A minibinder for a Bacteroidota dTTP/UTP pyrophosphatase

This site on the dTTP/UTP pyrophosphatase from Bacteroidota mixes oily side chains with charged ones, along a helix and its neighbouring loops. A binder faces the problem of covering nonpolar surface without stripping water from polar groups that then find no partner.

Target sequence: MDKIILASASPRRKELLEGLGIDFEVIPSNIDEAFPLELLPAKVPEFLAELKAESLKTLYPDRTIISADTIVLIGNEILNKPAKKSEATEMLQKLSGKMHLVITGVCIFKNGGKHLFSETTEVYFKHLDNKEIEYYVEKFKPYDKAGAYGVQEWIGYIAVEKIIGSFYNVMGLPVNKVYEILNKF

Starting binder, 66 residues: MTLEEQFKKMLQDYAEEYKETGDQQVLPNFLESAQDFAKENGVLKNDRLHQKFTYSLFLRLKEINQ

Co-folded model of the target and the binder:
């Protein structure tokens, strides 16, 4: 059996999958990501995860492939990765004092089967003052993270009041479900 | 042909070539050509075209992998 492919360049997903003690290699999808406007926001991560996995399956048809895509959803607004400091600051201001959803879509090809699902976690933030936001953005530079934050970082320590769902799903991969699929199929 | 019609035809032609030949060498060329087309024609910088391109590519990838 060839090594499992993790179709993600995310260091967080790499760490999470390493935590399962499995042998894998990282081969990111090079496909640009967009989605139909008519798609319900909650369905976007599953669509993008499937797109990424399908593109790699064409290149590696006999490999086990794990892909994922994570969004932060507040109300009906998807918060992508911020391109610059002002965007990161604005996103954190939107999340301040509110509940948001972290939704990760996962697609796994294994042994001729396709496993497609999404996982949702509710995250409750305290009110963040502007000094806290500026400190976090300047020090942690969260431009590679949906919603401009990593739950495992300083902001998670000071801002998260409650989580309903998997903590690891908020980090970017629902490893409990991934583990079950990898061992069962 | 419009830009949308051009990339839909290109993606369709590649998918049919793979189905007809079964040649795995077609698949790397397909993905590379699709990415090059999108880059060279500004598809990625127009949100509507980007969305249509990605969805068209997604449908062809699923068809190929069935």
């Amino acid at each position: 059996m060839d090594k499992i492919i993790l179709a993600s360049a995310s260091p967080r997903r790499k760490e999470l999958l390493e935590g399962l003690g499995i042998d894998f290699e990282v081969i990111p999808s090079n496909i640009d990501e967009a989605f139909p406007l008519e798609l319900l926001p909650a369905k976007v991560p599953e669509f993008l995860a499937e797109l990424k996995a399908e593109s790699l399956k064409t290149l590696y048809p006999d490999r086990t492939i794990i892909s994922a895509d994570t969004i932060v959803l507040i109300g009906n607004e998807i918060l992508n990765k911020p391109a610059k400091k002002s965007e990161a600051t604005e996103m954190l201001q939107k999340l301040s004092g509110k509940m948001h959803l972290v939704i990760t879509g996962v697609c796994i090809f294994k042994n001729g089967g396709k496993h497609l699902f999404s996982e949702t976690t509710e995250v409750y933030f305290k009110h963040l003052d502007n000094k806290e936001i500026e400190y976090y953005v300047e020090k942690f530079k969260p431009y590679d993270k949906a919603g401009a934050y990593g739950v495992q970082e300083w902001i998670g320590y000071i801002a998260v009041e409650k989580i309903i769902g998997s903590f690891y799903n908020v980090m970017g991969l629902p490893v409990n479900k991934v583990y079950e699929i990898l061992n069962k199929f | 042909m419009t830009l949308e019609e051009q990339f839909k035809k290109m993606l369709q032609d590649y998918a049919e070539e793979y189905k007809e030949t079964g040649d795995q060498q077609v698949l790397p060329n397909f993905l590379e050509s699709a990415q090059d087309f999108a880059k060279e024609n500004g598809v990625l910088k127009n949100d509507r075209l980007h969305q249509k391109f990605t969805y068209s590519l997604f449908l062809r990838l699923k068809e190929i992998n069935q």

All structures and binding effects here come from computation, not from measurement. Each trial makes replacements in the best design so far and is compared with it.

1. How does F58N/N65Y, in the binder's third helix, affect the starting design? Prediction: Computed binding goes down sharply. Originally F58 lies against target F47, E50 and L51, while N65 hydrogen-bonds to target E54 and touches K57. The variant has no reliable placement. Losing either the aromatic cover or the hydrogen bonds could be responsible.

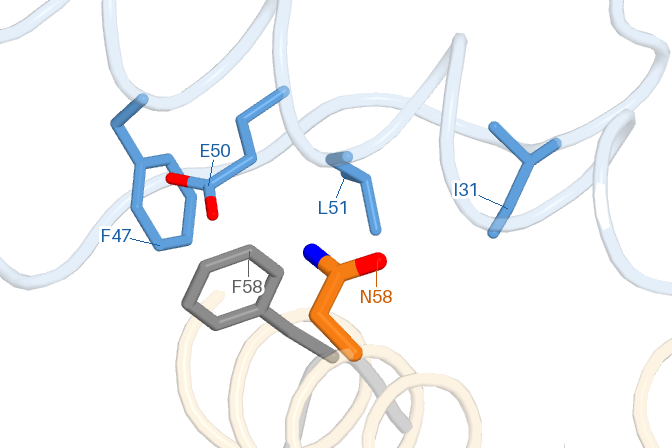
F58N overlaid on the earlier pose, with the old side chain gray, the new one orange, and target I31, F47, E50 and L51 blue. Throughout, dashed lines are the polar contacts of just the one model drawn; only those that persist from model to model count as bonds in the text.

2. What does H50L do in the same helix? Prediction: It ranks lower. The histidine rests on target A34, and the leucine variant cannot be positioned with certainty. Because target D32 and E33 are nearby, a polar ring may suit this loop better than a hydrocarbon.

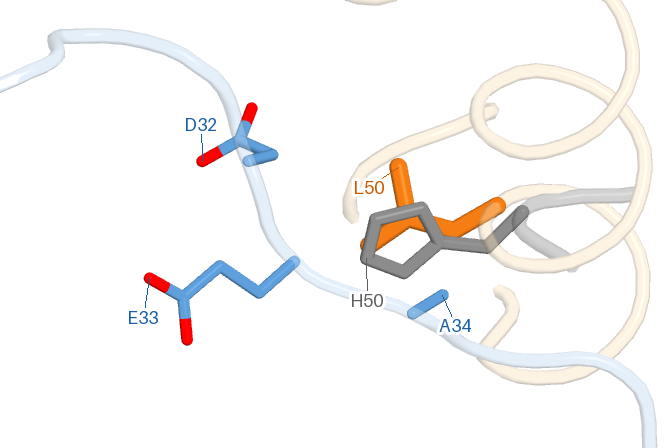
H50L overlaid on the earlier pose, near target D32, E33 and A34.

3. How does Q51I/K62L fare, with two third-helix positions made nonpolar? Prediction: Predicted binding is much weaker. Q51 meets target F35 and L37, while K62 lies along target E50 and E54, forming a salt bridge with E50. The new contacts are uncertain, but leucine cannot pair with an acid, which may explain part of the loss.

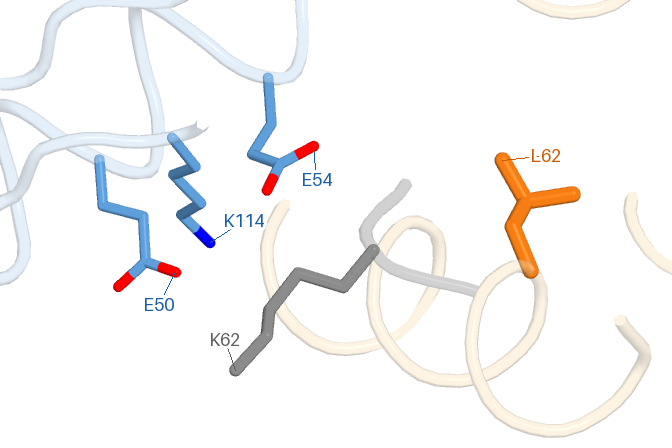
K62L overlaid on the earlier pose, near target E50, E54 and K114.

4. What follows from L27Y/P28I/F58V, spanning the second and third helices? Prediction: The variant is far inferior by the score. L27 and P28 originally touch target T58 and L59 respectively, and no dependable complex emerges after the change. Valine probably lacks the reach of F58, although the other replacements may share the blame.

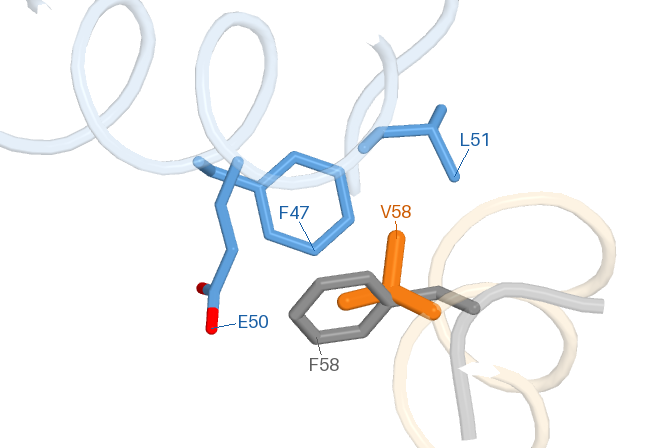
F58V beside target F47, E50 and L51.

5. What happens with F58S alone? Prediction: It ranks far lower. A small hydroxyl side chain replaces the ring that covers target F47, E50 and L51, and the binder finds no convincing fit. This single change suggests that the patch needs a large nonpolar partner, consistent with the asparagine and valine variants.

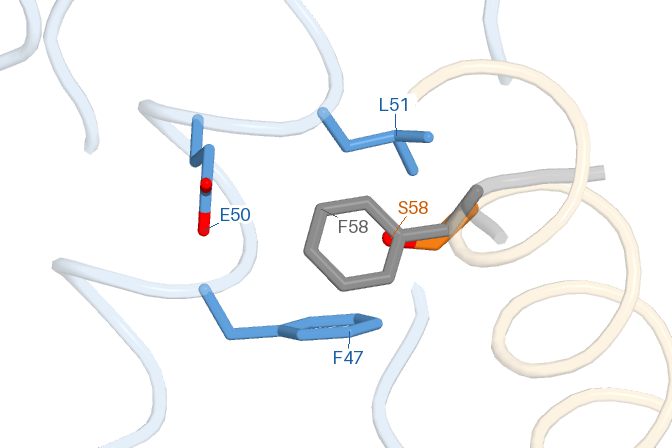
F58S beside target F47, E50 and L51.

6. How does the third helix respond to T54S? Prediction: Computed binding goes down. The binder's threonine sits against target A34 and L51, whereas the serine's contacts cannot be assigned. Serine keeps the hydroxyl but lacks the methyl group, which plausibly fills space between those nonpolar residues.

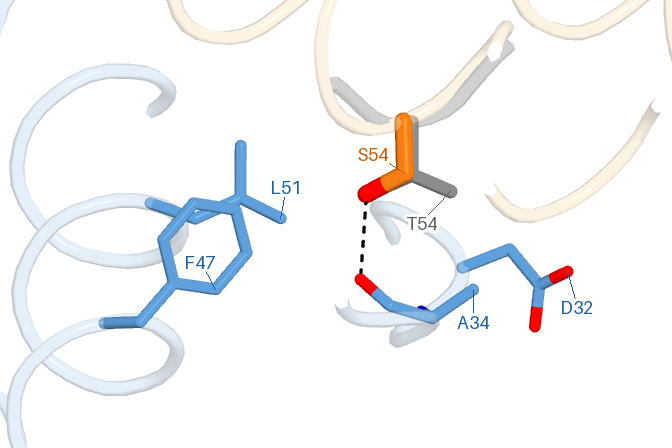
T54S among target D32, A34, F47 and L51.

7. What does the charge reversal E16K do in the first helix? Prediction: Predicted binding is weaker. E16 has no lasting contact with the target, and the lysine variant has no trustworthy bound arrangement. The contacts do not explain this result.

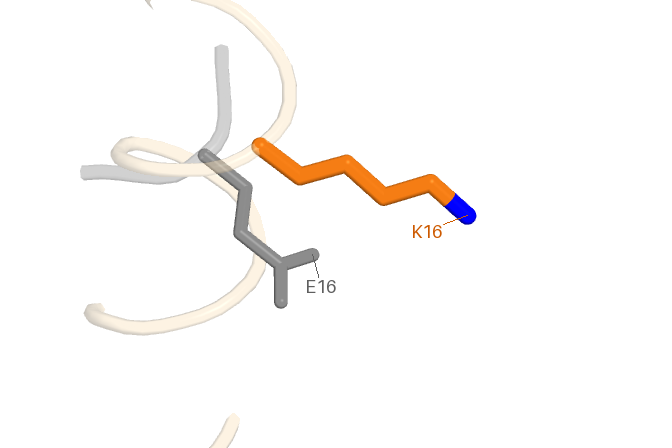
E16K, with no target residue near enough to draw.

8. Where does L44F, in a binder loop, rank? Prediction: It ranks lower than the start. Leucine leans on target D32, and with phenylalanine the binder's placement is unresolved. A bulky ring may be awkward beside this acidic residue.

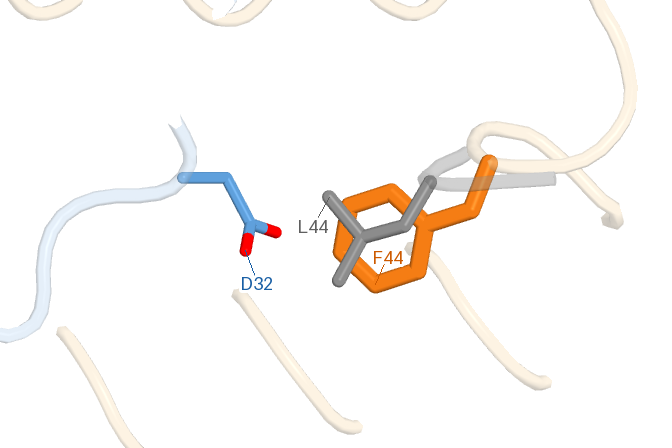
L44F beside target D32.

9. What comes of Q51R/L61M in the third helix? Prediction: Computed binding goes up, and this becomes the best design so far. R51 keeps the glutamine's contacts with target F35 and L37 and adds a hydrogen bond to the F35 backbone. M61 retains target E54 and S55 and also reaches I31. Longer, flexible side chains may help at both positions, but this trial cannot divide the credit.

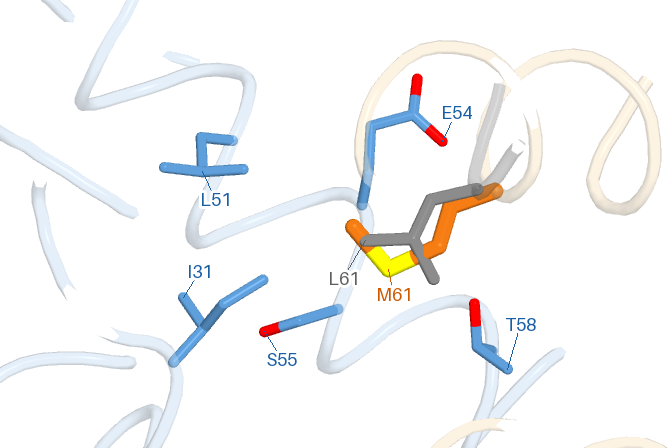
L61M among target I31, L51, E54, S55 and T58.

10. How does L31E/R51V/K62I compare with that design? Prediction: It is far inferior by the score. Beforehand, L31 in the second helix touches target L59, R51 bonds to the target backbone, and K62 pairs with target E50. No reliable complex is found afterwards. Valine and isoleucine side chains cannot make those polar links, and glutamate is a poor partner for leucine, so any of the three could contribute.

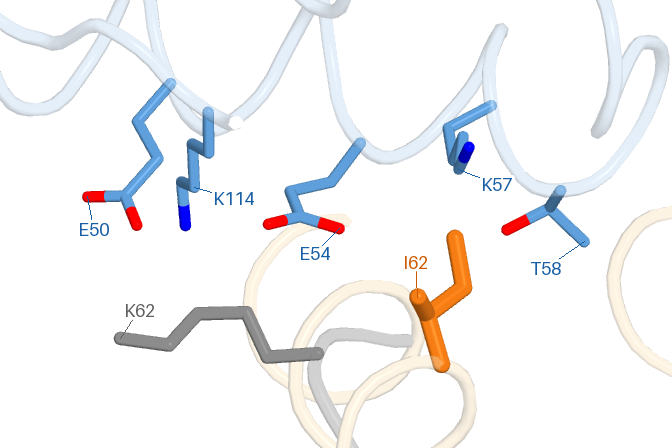
K62I overlaid on the earlier pose, near target E50, E54, K57 and K114.

11. What is the effect of M61E? Prediction: Predicted binding is much weaker. Methionine nestles against target I31, E54 and S55, while the glutamate variant has no clear placement. Leucine and methionine are both uncharged, and an acid here probably suffers from lost hydration and repulsion by target E54.

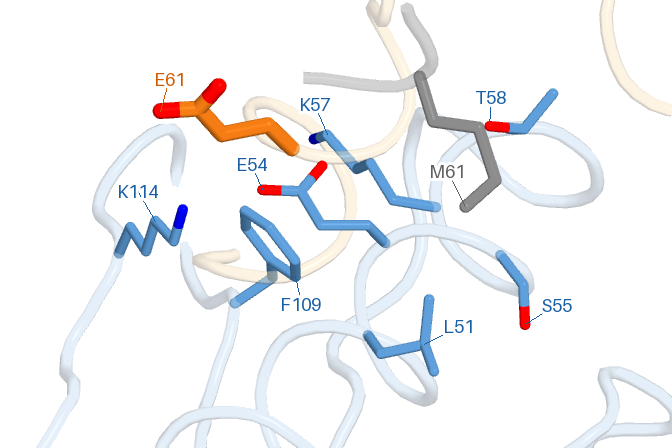
M61E overlaid on the earlier pose, near target L51, E54, S55 and T58.

12. How does R51E/K62F fare, replacing two positive charges in the third helix? Prediction: Computed binding goes down steeply. The new geometry is uncertain, but glutamate cannot donate arginine's hydrogen bond to target F35, and phenylalanine cannot form lysine's salt bridge with target E50. A more negative binder face may also be unwelcome near the target's acids.

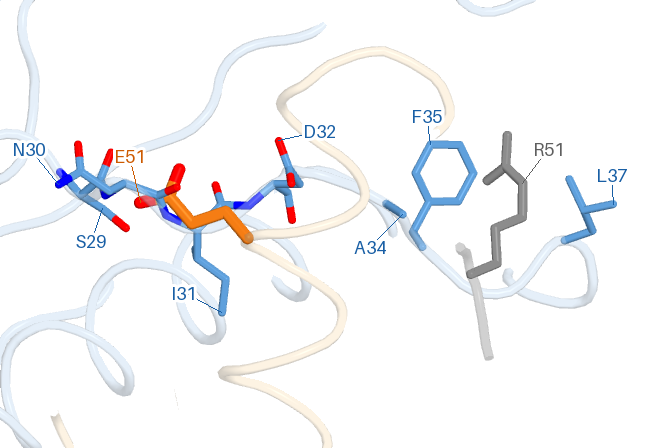
R51E overlaid on the earlier pose, near target D32, A34, F35 and L37.

13. What does the nonpolar exchange L31F/L44I do? Prediction: The design ranks lower. F31 keeps target L59 and adds T58, but binder P28 loses its hold on target L59. In the loop, L44 only grazes target D32, and I44 has no stable partner. The larger ring may gain its contact at a neighbour's expense, though neither replacement is tested alone.

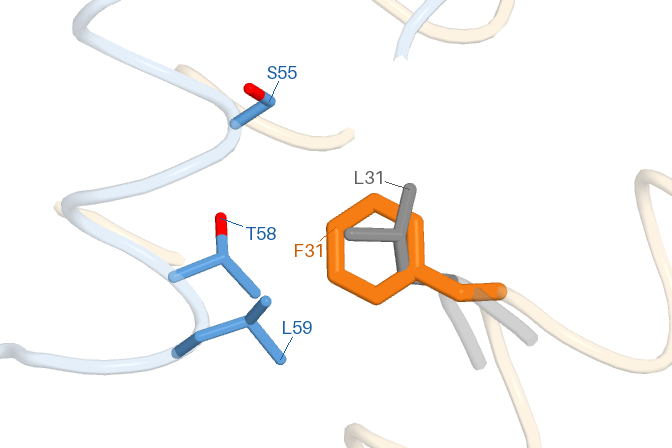
L31F beside target S55, T58 and L59.

14. What happens when F58Y/M61T adds hydroxyl groups to the third helix? Prediction: The pair is far inferior by the score. F58 covers target F47, E50 and L51, and M61 covers target I31, E54 and S55; their replacements cannot be placed reliably. Tyrosine may bury an unpaired hydroxyl, threonine may be too short, or both.

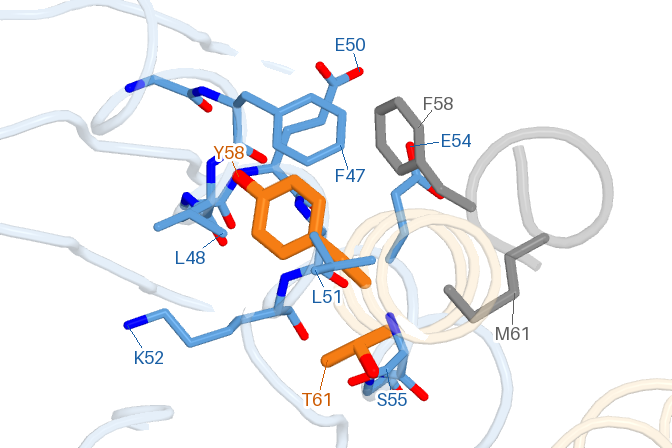
F58Y/M61T overlaid on the earlier pose, near target F47, E50, L51, E54 and S55.

15. Where does L27N/Q35N/H50L, across the second and third helices, rank? Prediction: It ranks far lower. In the best design so far, L27 meets target T58, Q35 brushes target N30 and I31, and H50 rests on target D32 and A34. The variant's contacts are unresolved. H50L was unfavourable alone and probably contributes again, while the asparagines' share is unknown.

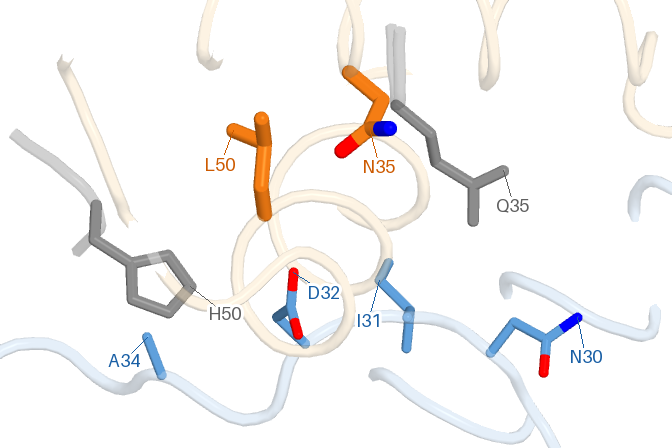
H50L and Q35N overlaid on the earlier pose, near target N30, I31, D32 and A34.

16. What follows from R60K, which conserves a charge in the third helix? Prediction: Predicted binding is much stronger, and the replacement is carried forward. Neither side chain touches the target consistently. Elsewhere, binder L31 gains target T58, binder Q35 settles against target I31, and binder R48 reaches target L37. A shift in how the helices sit is possible, but no direct contact explains the gain.

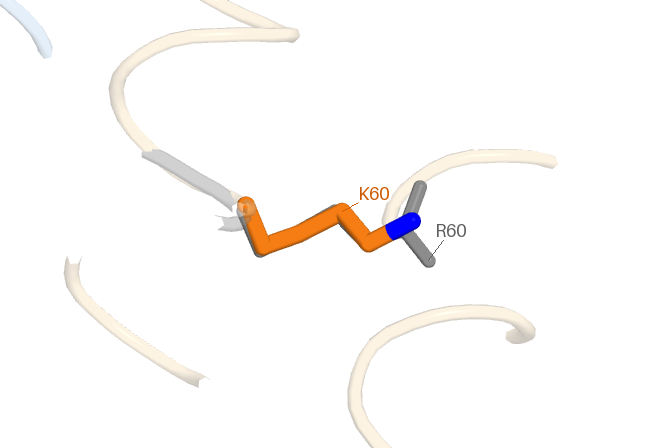
R60K, with no target residue near enough to draw.

17. What does R51Q do, restoring the starting residue? Prediction: Computed binding goes down sharply, so arginine stays. Glutamine keeps target L37 but loses both the packing and the backbone hydrogen bond at F35. Binder Q35 and R48 also lose target I31 and L37, although binder H50 gains target A34. This isolates position 51 and suggests that arginine's reach helps anchor the target loop.

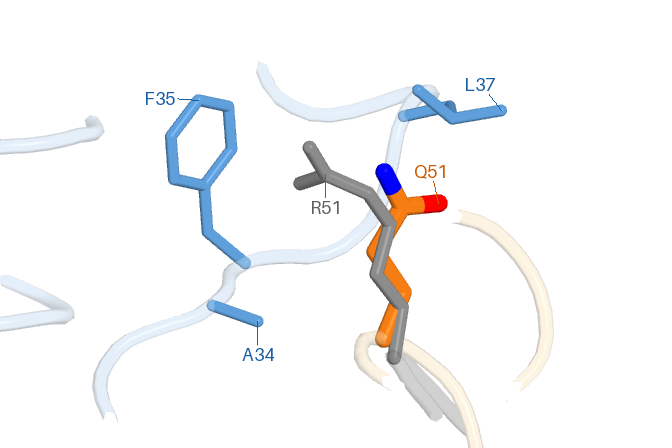
R51Q beside target A34, F35 and L37.

18. How does P28A/F30M/F53L, in the second and third helices, compare? Prediction: It is superior by the score and is kept. A28 only skims target L59, where proline sat firmly, M30 gives up a faint contact with target T58, and binder position 53 has no steady partner before or after. Binder Q24 now hydrogen-bonds to the target T58 backbone and touches P61, while binder Q35, R48 and N65 lose packing against target I31, L37 and T58 respectively. Removing proline may let the second helix settle differently, but no single replacement can be credited.

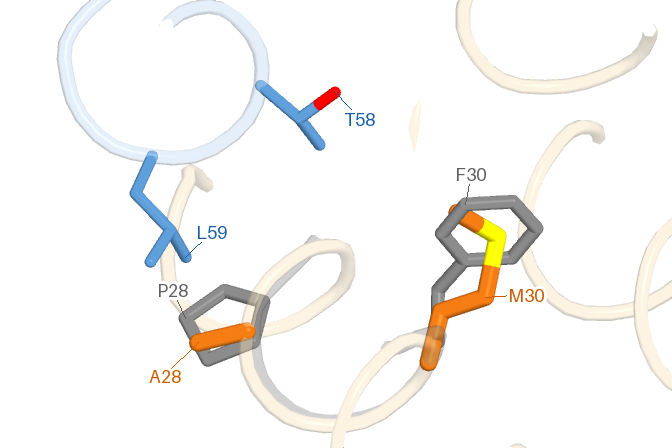
P28A and F30M with target T58 and L59.

The best design overall carries P28A/F30M/Q51R/F53L/R60K/L61M. It ranks far higher than the start, and its interface is predicted with confidence.

Final sequence: MTLEEQFKKMLQDYAEEYKETGDQQVLANMLESAQDFAKENGVLKNDRLHRKLTYSLFLKMKEINQ

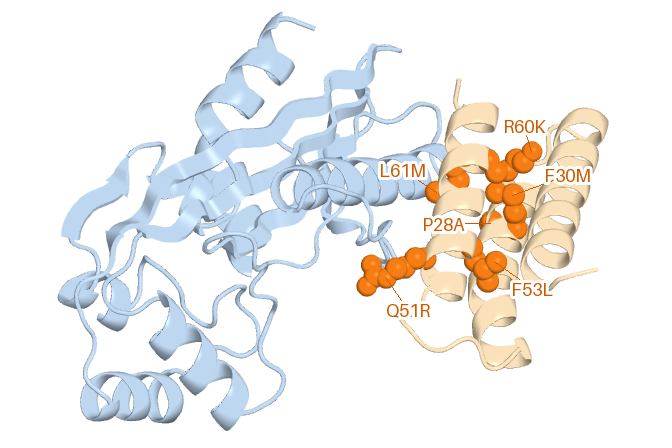
The final complex, with the target pale blue, the binder pale orange, and side chains that differ from the start as orange spheres.

The predictions favour a third helix with a nonpolar centre: phenylalanine at 58 over target F47 and L51, threonine at 54 against target A34 and L51, and a long uncharged side chain such as methionine at 61. Binder Y55 and L57 extend this surface to target P36 and I31, while second-helix leucines at 27 and 31 cover target T58 and L59.

Around that centre they favour polar partners: arginine at 51 for the target F35 backbone, histidine at 50 for target D32, and probably lysine at 62 for target E50, though it is never changed alone. Binder Q24, Q35 and N65 add hydrogen bonds to the target backbone. Lysine at 60 and the A28/M30/L53 combination appear to help indirectly.

In the binder, the predictions argue against a small side chain at 58, an acid at 61, serine at 54, leucine at 50 and giving up arginine at 51. Phenylalanine at 44 and lysine at 16 also lower computed binding, so positions outside the main interface need care too.